Target, an SCP2 domain-containing protein from Acinetobacter: MRKFDVEISLPAQAVESFEAEDIEQIRAKFYAINWRRLFLTQLQAADSDISFAVQDTETELYLHIQLNTQSSKAEPVFQIDSNIQLTVESKEFLGFLTRKKKYDVVYKNLNQTQVSEQLSLFLNGQIDAMTEQYRQLMHKKMLQEHRLA

Starting design, a 64-residue minibinder: SEEEEVAAGVAEAVAALRASGAPSVRVRIRRPEKPSIRFQKGVRQRLRDLGLLPSIDLEFEQIA

The two are predicted to dock like this:
């Protein structure tokens, strides 16, 4: 049975902290927040910390979801920070040596649907799916960088 | 901030260990209070900005 610590920071409120075993309760808390209203209101009050964070108490993996109050977009933009690590192997010395490199899973420009998907994967313990999605994203960005260079 | 001070202390310790030839570095941050997720994220972000993550192993622990 997984237990999660939840931390919620909203404007002009004390940080809400609680422990939960019911992932549907955690999801309901996320959806109950009117992110669109907060996003539109915060365009006038930069530097607010508006975030929803969860941590698995056993694995100590966390997902920190933060509303980006500096965005000029019309719809809410989020960033995700985590200590979930993707391990990537690389070849050194003409393929004679394999090295492992680790990358924290971090997203900067997600919409609410994308954030909700990441939250659901995390709460269901689907960490391998999260790292695989991140691997595909990194590979795509690397190919795009080569074409533009 | 406390996150900046902790991150700076970690960076100094890592530099000293690497100078002595340690092949890998594990850092455990111990505190009397339960570390909040915001604190963990803040320290971790600052260490990434310094280029120290993900190359070191970082853990947070509440001491009894």
């Amino acid at each position: 049975m997984r237990k999660f610590d939840v931390e919620i920071s909203l404007p002009a409120q004390a940080v809400e902290s609680f422990e939960a075993e019911d992932i549907e309760q955690i999801r309901a808390k996320f959806y109950a927040i009117n992110w669109r209203r907060l996003f539109l209101t915060q365009l006038q009050a930069a530097d607010s910390d508006i975030s929803f964070a969860v941590q698995d108490t056993e694995t100590e993996l966390y997902l920190h979801i933060q509303l980006n109050t500096q965005s000029s977009k019309a719809e809410p933009v989020f960033q995700i920070d985590s200590n979930i690590q993707l391990t990537v192997e690389s070849k050194e010395f003409l393929g004679f040596l394999t090295r492992k490199k680790k990358y924290d899973v971090v997203y900067k420009n997600l919409n609410q649907t994308q954030v909700s998907e990441q939250l659901s994967l995390f709460l269901n313990g689907q960490i391998d799916a999260m790292t695989e999605q991140y691997r595909q994203l990194m590979h795509k960005k690397m190919l795009q960088e080569h074409r533009l260079a | 901030s406390e996150e900046e001070e902790v991150a700076a202390g970690v960076a100094e310790a890592v530099a000293a260990l690497r100078a002595s030839g340690a092949p890998s570095v594990r850092v455990r941050i111990r505190r009397p209070e339960k570390p909040s997720i915001r604190f963990q994220k803040g320290v971790r972000q600052r260490l990434r900005d310094l280029g120290l993550l993900p190359s070191i192993d970082l853990e947070f622990e509440q001491i009894a």

All structures and outcomes described here are predictions from a model, and none has been checked by experiment.

## Round 1: E4R

E4R, in the binder's first helix, is favored by the calculation and enters the working design. Neither the glutamate nor the arginine makes a lasting contact with the target, so the contacts do not explain the gain. Reversing a charge in the acidic run at the start of the chain may ease local repulsion.

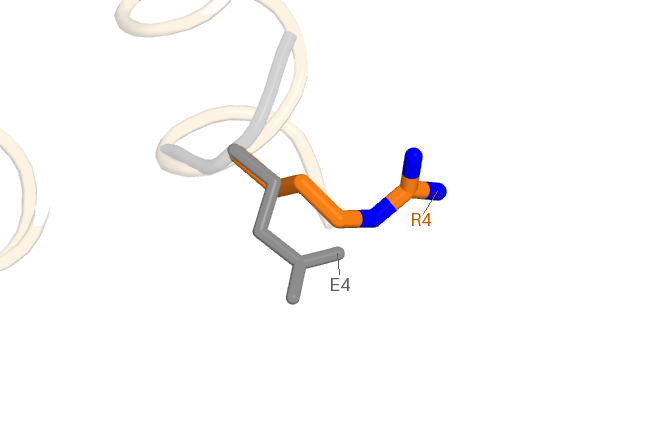
E4R has no target residue near enough to draw; close-ups show the old side chain in gray, the new in orange and target residues in blue. In every panel, a dashed line is a polar contact in that particular model; the text goes by what most predictions agree on, which may be fewer bonds.

## Round 2: K41Y

With K41Y in the binder's second helix, the modelled interface deteriorates, and lysine stays. K41 lies against target Y62, H64 and D81. Tyrosine keeps H64 and D81 and adds a hydrogen bond to target Q66, while binder R44 takes over the contact with Y62 and binder R48 bonds to the backbone of target S82. New hydrogen bonds need not make a better design, and the contacts reveal no clear cause for this setback.

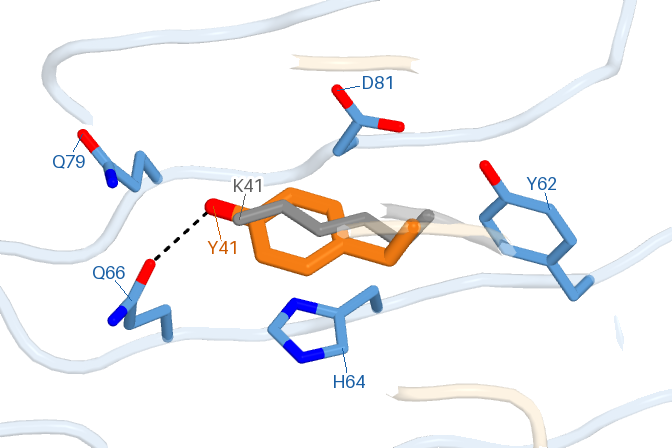
K41Y with target Y62, H64, Q66, Q79 and D81.

## Round 3: L53I

L53I, in a binder loop, is predicted to be helpful and is carried forward. Leucine has no persistent target contact, whereas isoleucine just grazes target D104. So light a touch is a thin explanation; branching closer to the backbone may also help shape the loop.

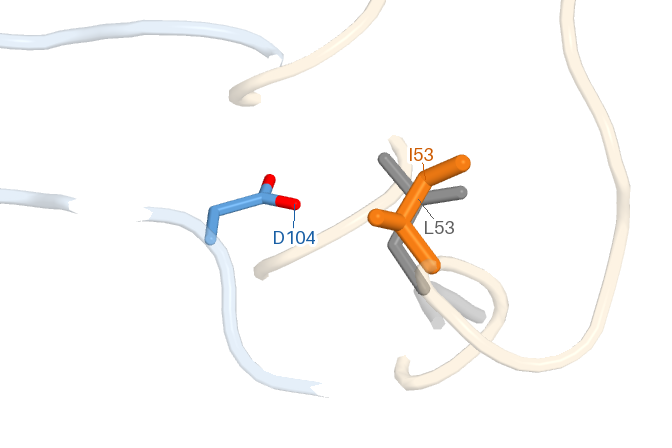
L53I with target D104.

## Round 4: R48Y

R48Y, in the binder's second helix, is inferior by the score and is dropped. R48 forms salt bridges with target D81 and D104 and also rests against D104. Tyrosine, which is uncharged, holds none of these contacts. Binder K41 now pairs with D81, but apparently cannot replace an arginine that spans both aspartates.

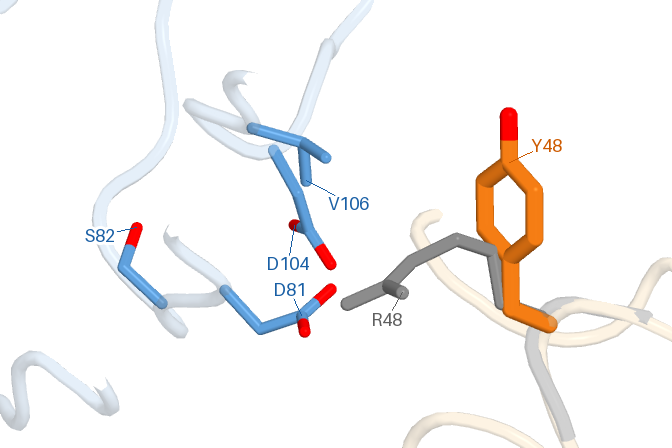
R48Y with target D81, S82, D104 and V106.

## Round 5: R44K

The calculation strongly disfavors R44K, a helical turn away on the binder, so arginine remains. R44 leans on target N83 and makes a salt bridge with target D104. With lysine, the model finds no reliable placement for the binder, so there are no new contacts to interpret. Since the charge is preserved, arginine's reach and its flat, hydrogen-bonding guanidinium group are probably what matter.

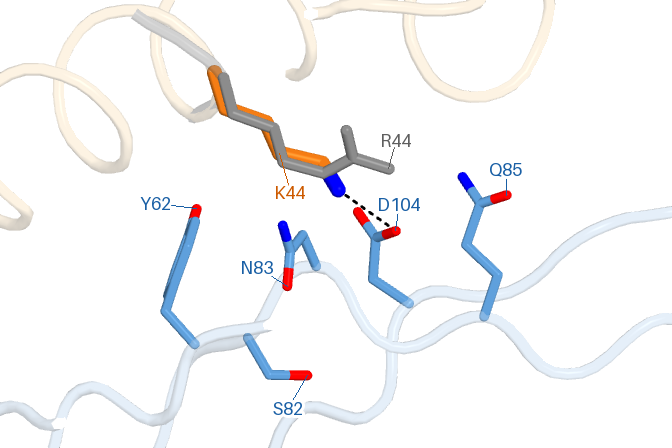
R44K with target Y62, S82, N83, Q85 and D104.

## Round 6: R48Q

R48Q is predicted to be very harmful and is set aside. Glutamine only brushes target D104, and the arginine's salt bridges to target D81 and D104 disappear. Binder K41 again pairs with D81. A shorter, neutral side chain seems a poor partner for this acidic patch, although the contacts do not say why glutamine fares worse than tyrosine.

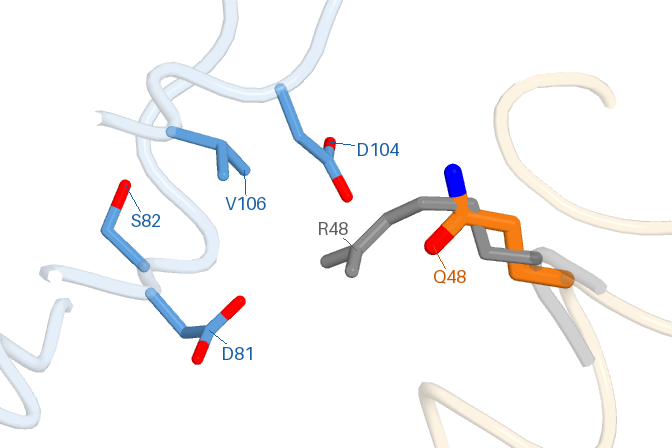
R48Q with target D81, S82, D104 and V106.

## Round 7: R48K and F60K

Combining R48K with F60K, in the binder's second strand, gives a design far inferior by the score, and neither is kept. K48 retains the packing and salt bridge with target D104 but lets go of target D81, which pairs with binder K41. The faint contact between binder F60 and target E60 vanishes.

The binder also shifts: its R44 settles against target D104, its P54 meets target Y103, and its R38 loses a backbone hydrogen bond to target E7. Lysine may be unable to span the aspartates as arginine does, but F60K could share the blame.

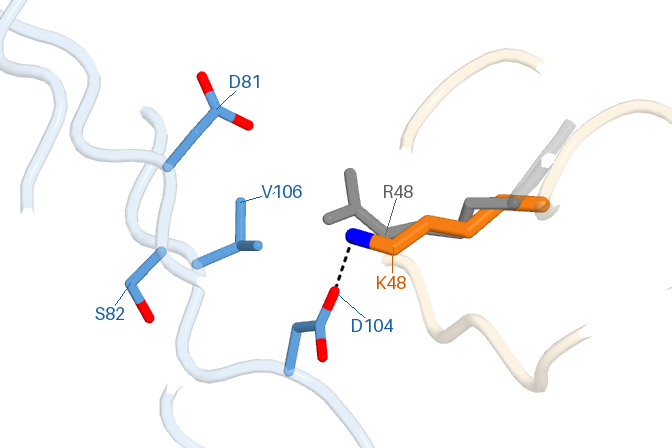
R48K with target D81, S82, D104 and V106.

## Round 8: R48D

The modelled interface deteriorates sharply with R48D, leaving the working design as it was. Where arginine pairs with target D81 and D104, aspartate makes no stable contact, and binder P54 also comes away from target K102. A short, negative side chain facing other carboxylates is likely to be repelled.

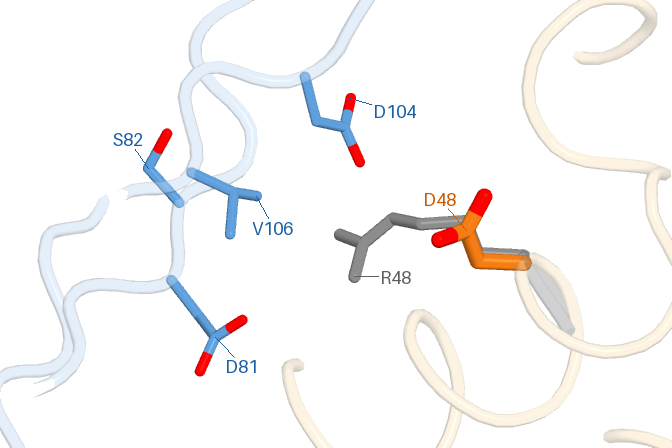
R48D with target D81, S82, D104 and V106.

## Round 9: I37F

I37F, in the binder's second helix, is heavily disfavored by the calculation and is discarded. I37 nestles among target E7, A53, V54, Q55 and Y62, and makes a backbone hydrogen bond to E7. With phenylalanine, no trustworthy arrangement of the complex emerges. The ring is probably too large or the wrong shape for this site, so being hydrophobic is not enough.

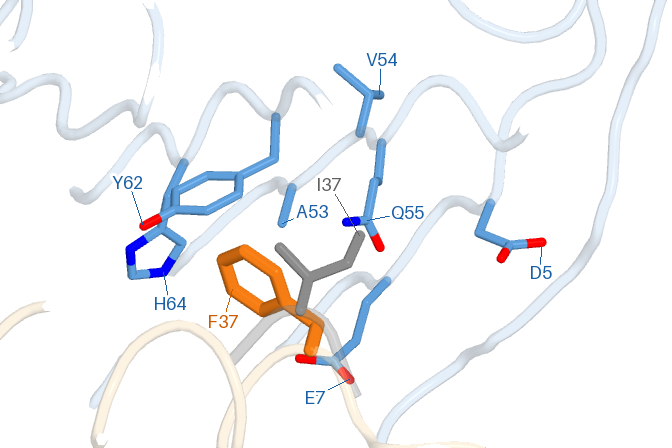
I37F with target D5, E7, A53, V54, Q55, Y62 and H64.

## Round 10: Q40R

Q40R is predicted to be harmless but brings no real gain, so the binder's second helix keeps its glutamine. Q40 hydrogen-bonds to target Q55. Arginine instead lies along Q55 and reaches target E60 for a salt bridge, while binder I37 adds a contact with target D5. The lost and gained interactions may roughly cancel.

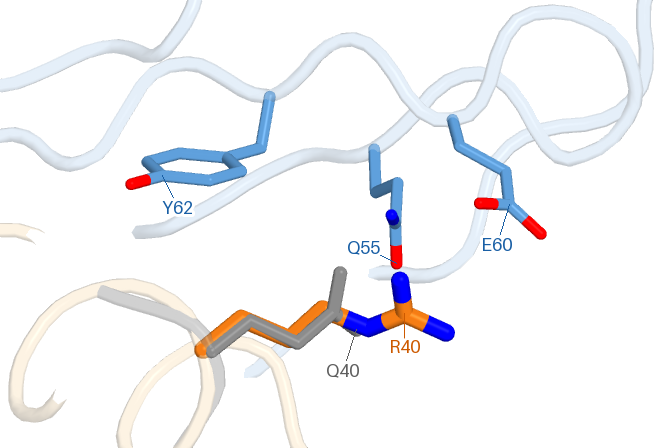
Q40R with target Q55, E60 and Y62.

## Round 11: I37T

I37T proves much inferior by the score, and isoleucine is retained. Threonine preserves the backbone hydrogen bond to target E7 and the packing with target A53 and Y62. It gives up close packing with target E7, V54 and Q55, forming new hydrogen bonds to E7 and Q55 instead. Together with I37F, this suggests that the site needs a well-fitting nonpolar side chain, for which extra polar bonds are poor compensation.

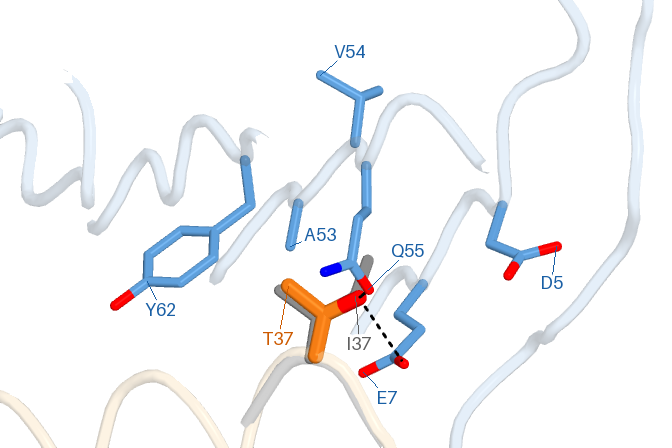
I37T with target D5, E7, A53, V54, Q55 and Y62.

## Round 12: R44Q and P54I

R44Q and the binder loop substitution P54I are together predicted to be very harmful, and both are dropped. Q44 stays against target N83 and hydrogen-bonds to target Y62, D104 and the S82 backbone, but cannot make arginine's salt bridge to D104. I54 only skims target K102, where proline sat closely, and binder D57 pairs with K102. The loss fits a need for arginine at position 44, though removing a proline that stiffens the loop may also contribute.

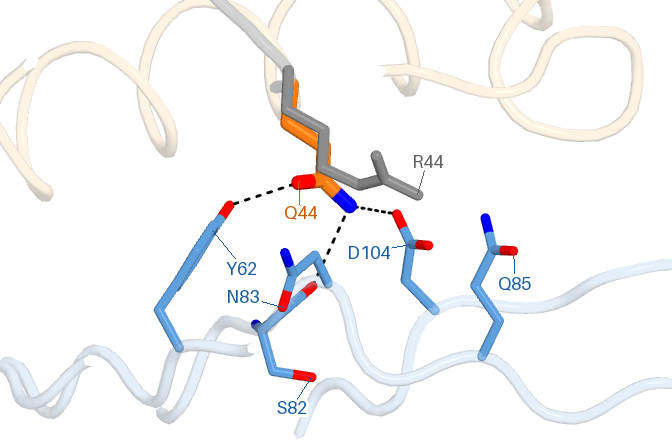
R44Q with target Y62, S82, N83, Q85 and D104.

## Round 13: K41M and R48M

When the binder takes on K41M and R48M, the modelled interface deteriorates greatly, and the pair is rejected. M41 reproduces lysine's packing with target Y62, H64 and D81. M48 still rests on target D104 but has no charge with which to pair with D81 or D104. Earlier rounds make those lost salt bridges the likelier cause, although the effects of these substitutions cannot be separated.

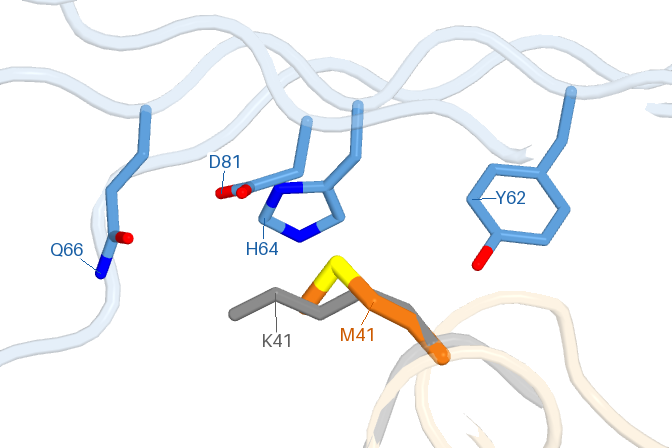
K41M with target Y62, H64, Q66 and D81.

## Round 14: R18L and Q45R

The calculation favors R18L and Q45R together, and both join the working design. Position 18, in the binder's first helix, has no regular target contact with either residue. Position 45, in the second helix, only grazes target D81 before and after, and binder P54 loses its packing with target K102. These contacts do not account for the gain. Extra positive charge near D81 could help, as could leucine's effect on the binder's fold, but neither substitution is tested alone.

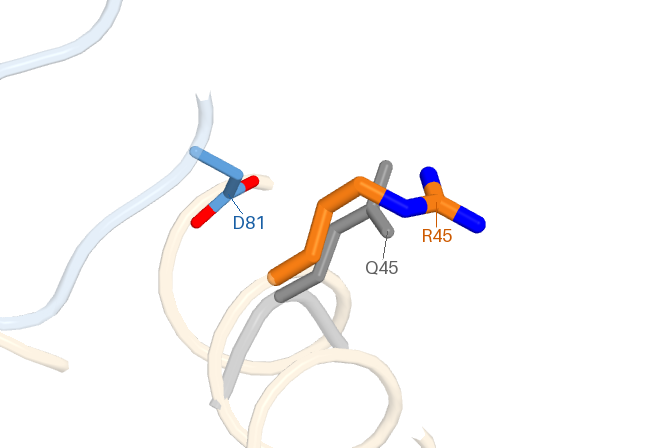
Q45R with target D81.

## Round 15: A15R and K41Y

A15R combined with K41Y leaves the modelled interface about level, and neither is adopted. Position 15, in the binder's first helix, stays clear of the target as alanine or arginine. Y41, like lysine, sits against target Y62, H64 and D81. Binder R48 gains a contact with target V106, while binder R38 loses its packing with target D49. Tyrosine seems better tolerated than in round 2, but both the working design and the accompanying substitution differ.

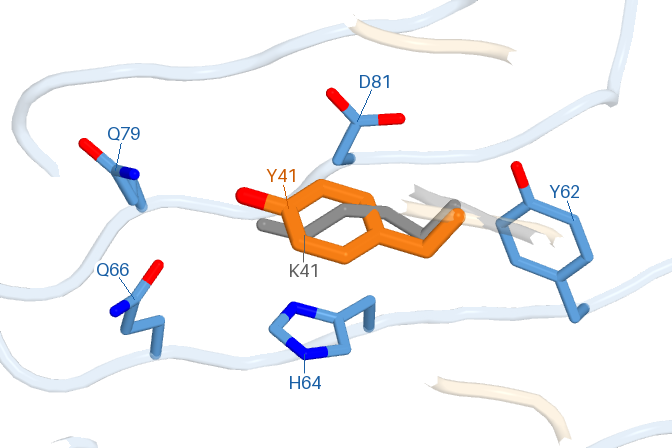
K41Y with target Y62, H64, Q66, Q79 and D81.

## Round 16: K41Y and I56M

Pairing K41Y with I56M is essentially neutral by the score, so the working design stands. Y41 keeps lysine's contacts with target Y62, H64 and D81 and adds a hydrogen bond to target Q66. Position 56, in the binder's second strand, makes no sustained target contact either way, while neighboring D57 forms a salt bridge with target K102. Tyrosine can evidently fit at position 41, yet no design containing it comes out ahead.

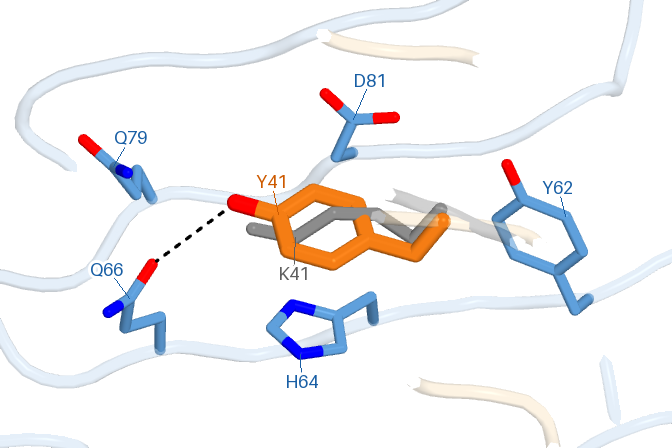
K41Y with target Y62, H64, Q66, Q79 and D81.

## What the target wants

The best design overall, from round 14, carries E4R, R18L, Q45R and L53I: SEEREVAAGVAEAVAALLASGAPSVRVRIRRPEKPSIRFQKGVRRRLRDLGLIPSIDLEFEQIA

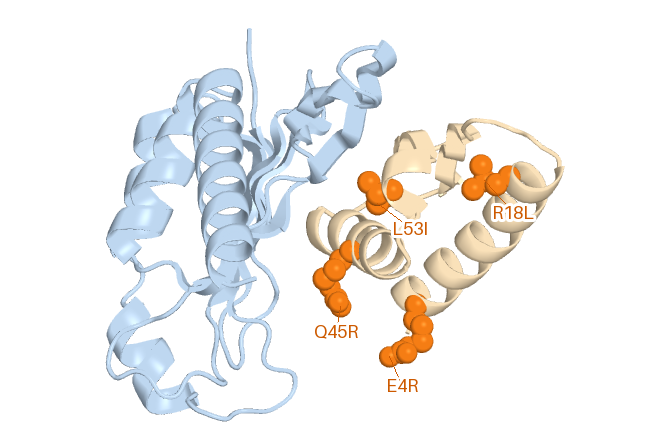
The final complex, with the target in pale blue, the binder in pale orange and side chains that differ from the start as orange spheres.

This design is far superior to the start by the score, and its interface is modelled with confidence. All the retained substitutions lie at the edge of the interface or away from it, and the main contacting residues are unchanged.

The predictions favor a binder whose second helix lies against the target's strands. Binder position 37 suits isoleucine, fitted among target E7, A53, V54, Q55 and Y62. Positions 44 and 48 suit arginine: R44 engages target N83 and D104, while R48 spans target D81 and D104 and bonds to the S82 backbone.

Binder K34 and R38 add salt bridges to target D5 and D49 respectively, and R38 makes a backbone hydrogen bond to target E7, though neither position was varied. Binder position 40 accepts glutamine or arginine beside target Q55. At position 41, lysine's long chain lies against target Y62, H64 and D81, and tyrosine offers no predicted advantage.

The calculations argue against a bulky ring or a small polar residue at binder position 37, against neutral or acidic residues at 48, and against assuming that lysine can stand in for arginine at 44 or 48. They favor preserving these anchors and seeking gains around them.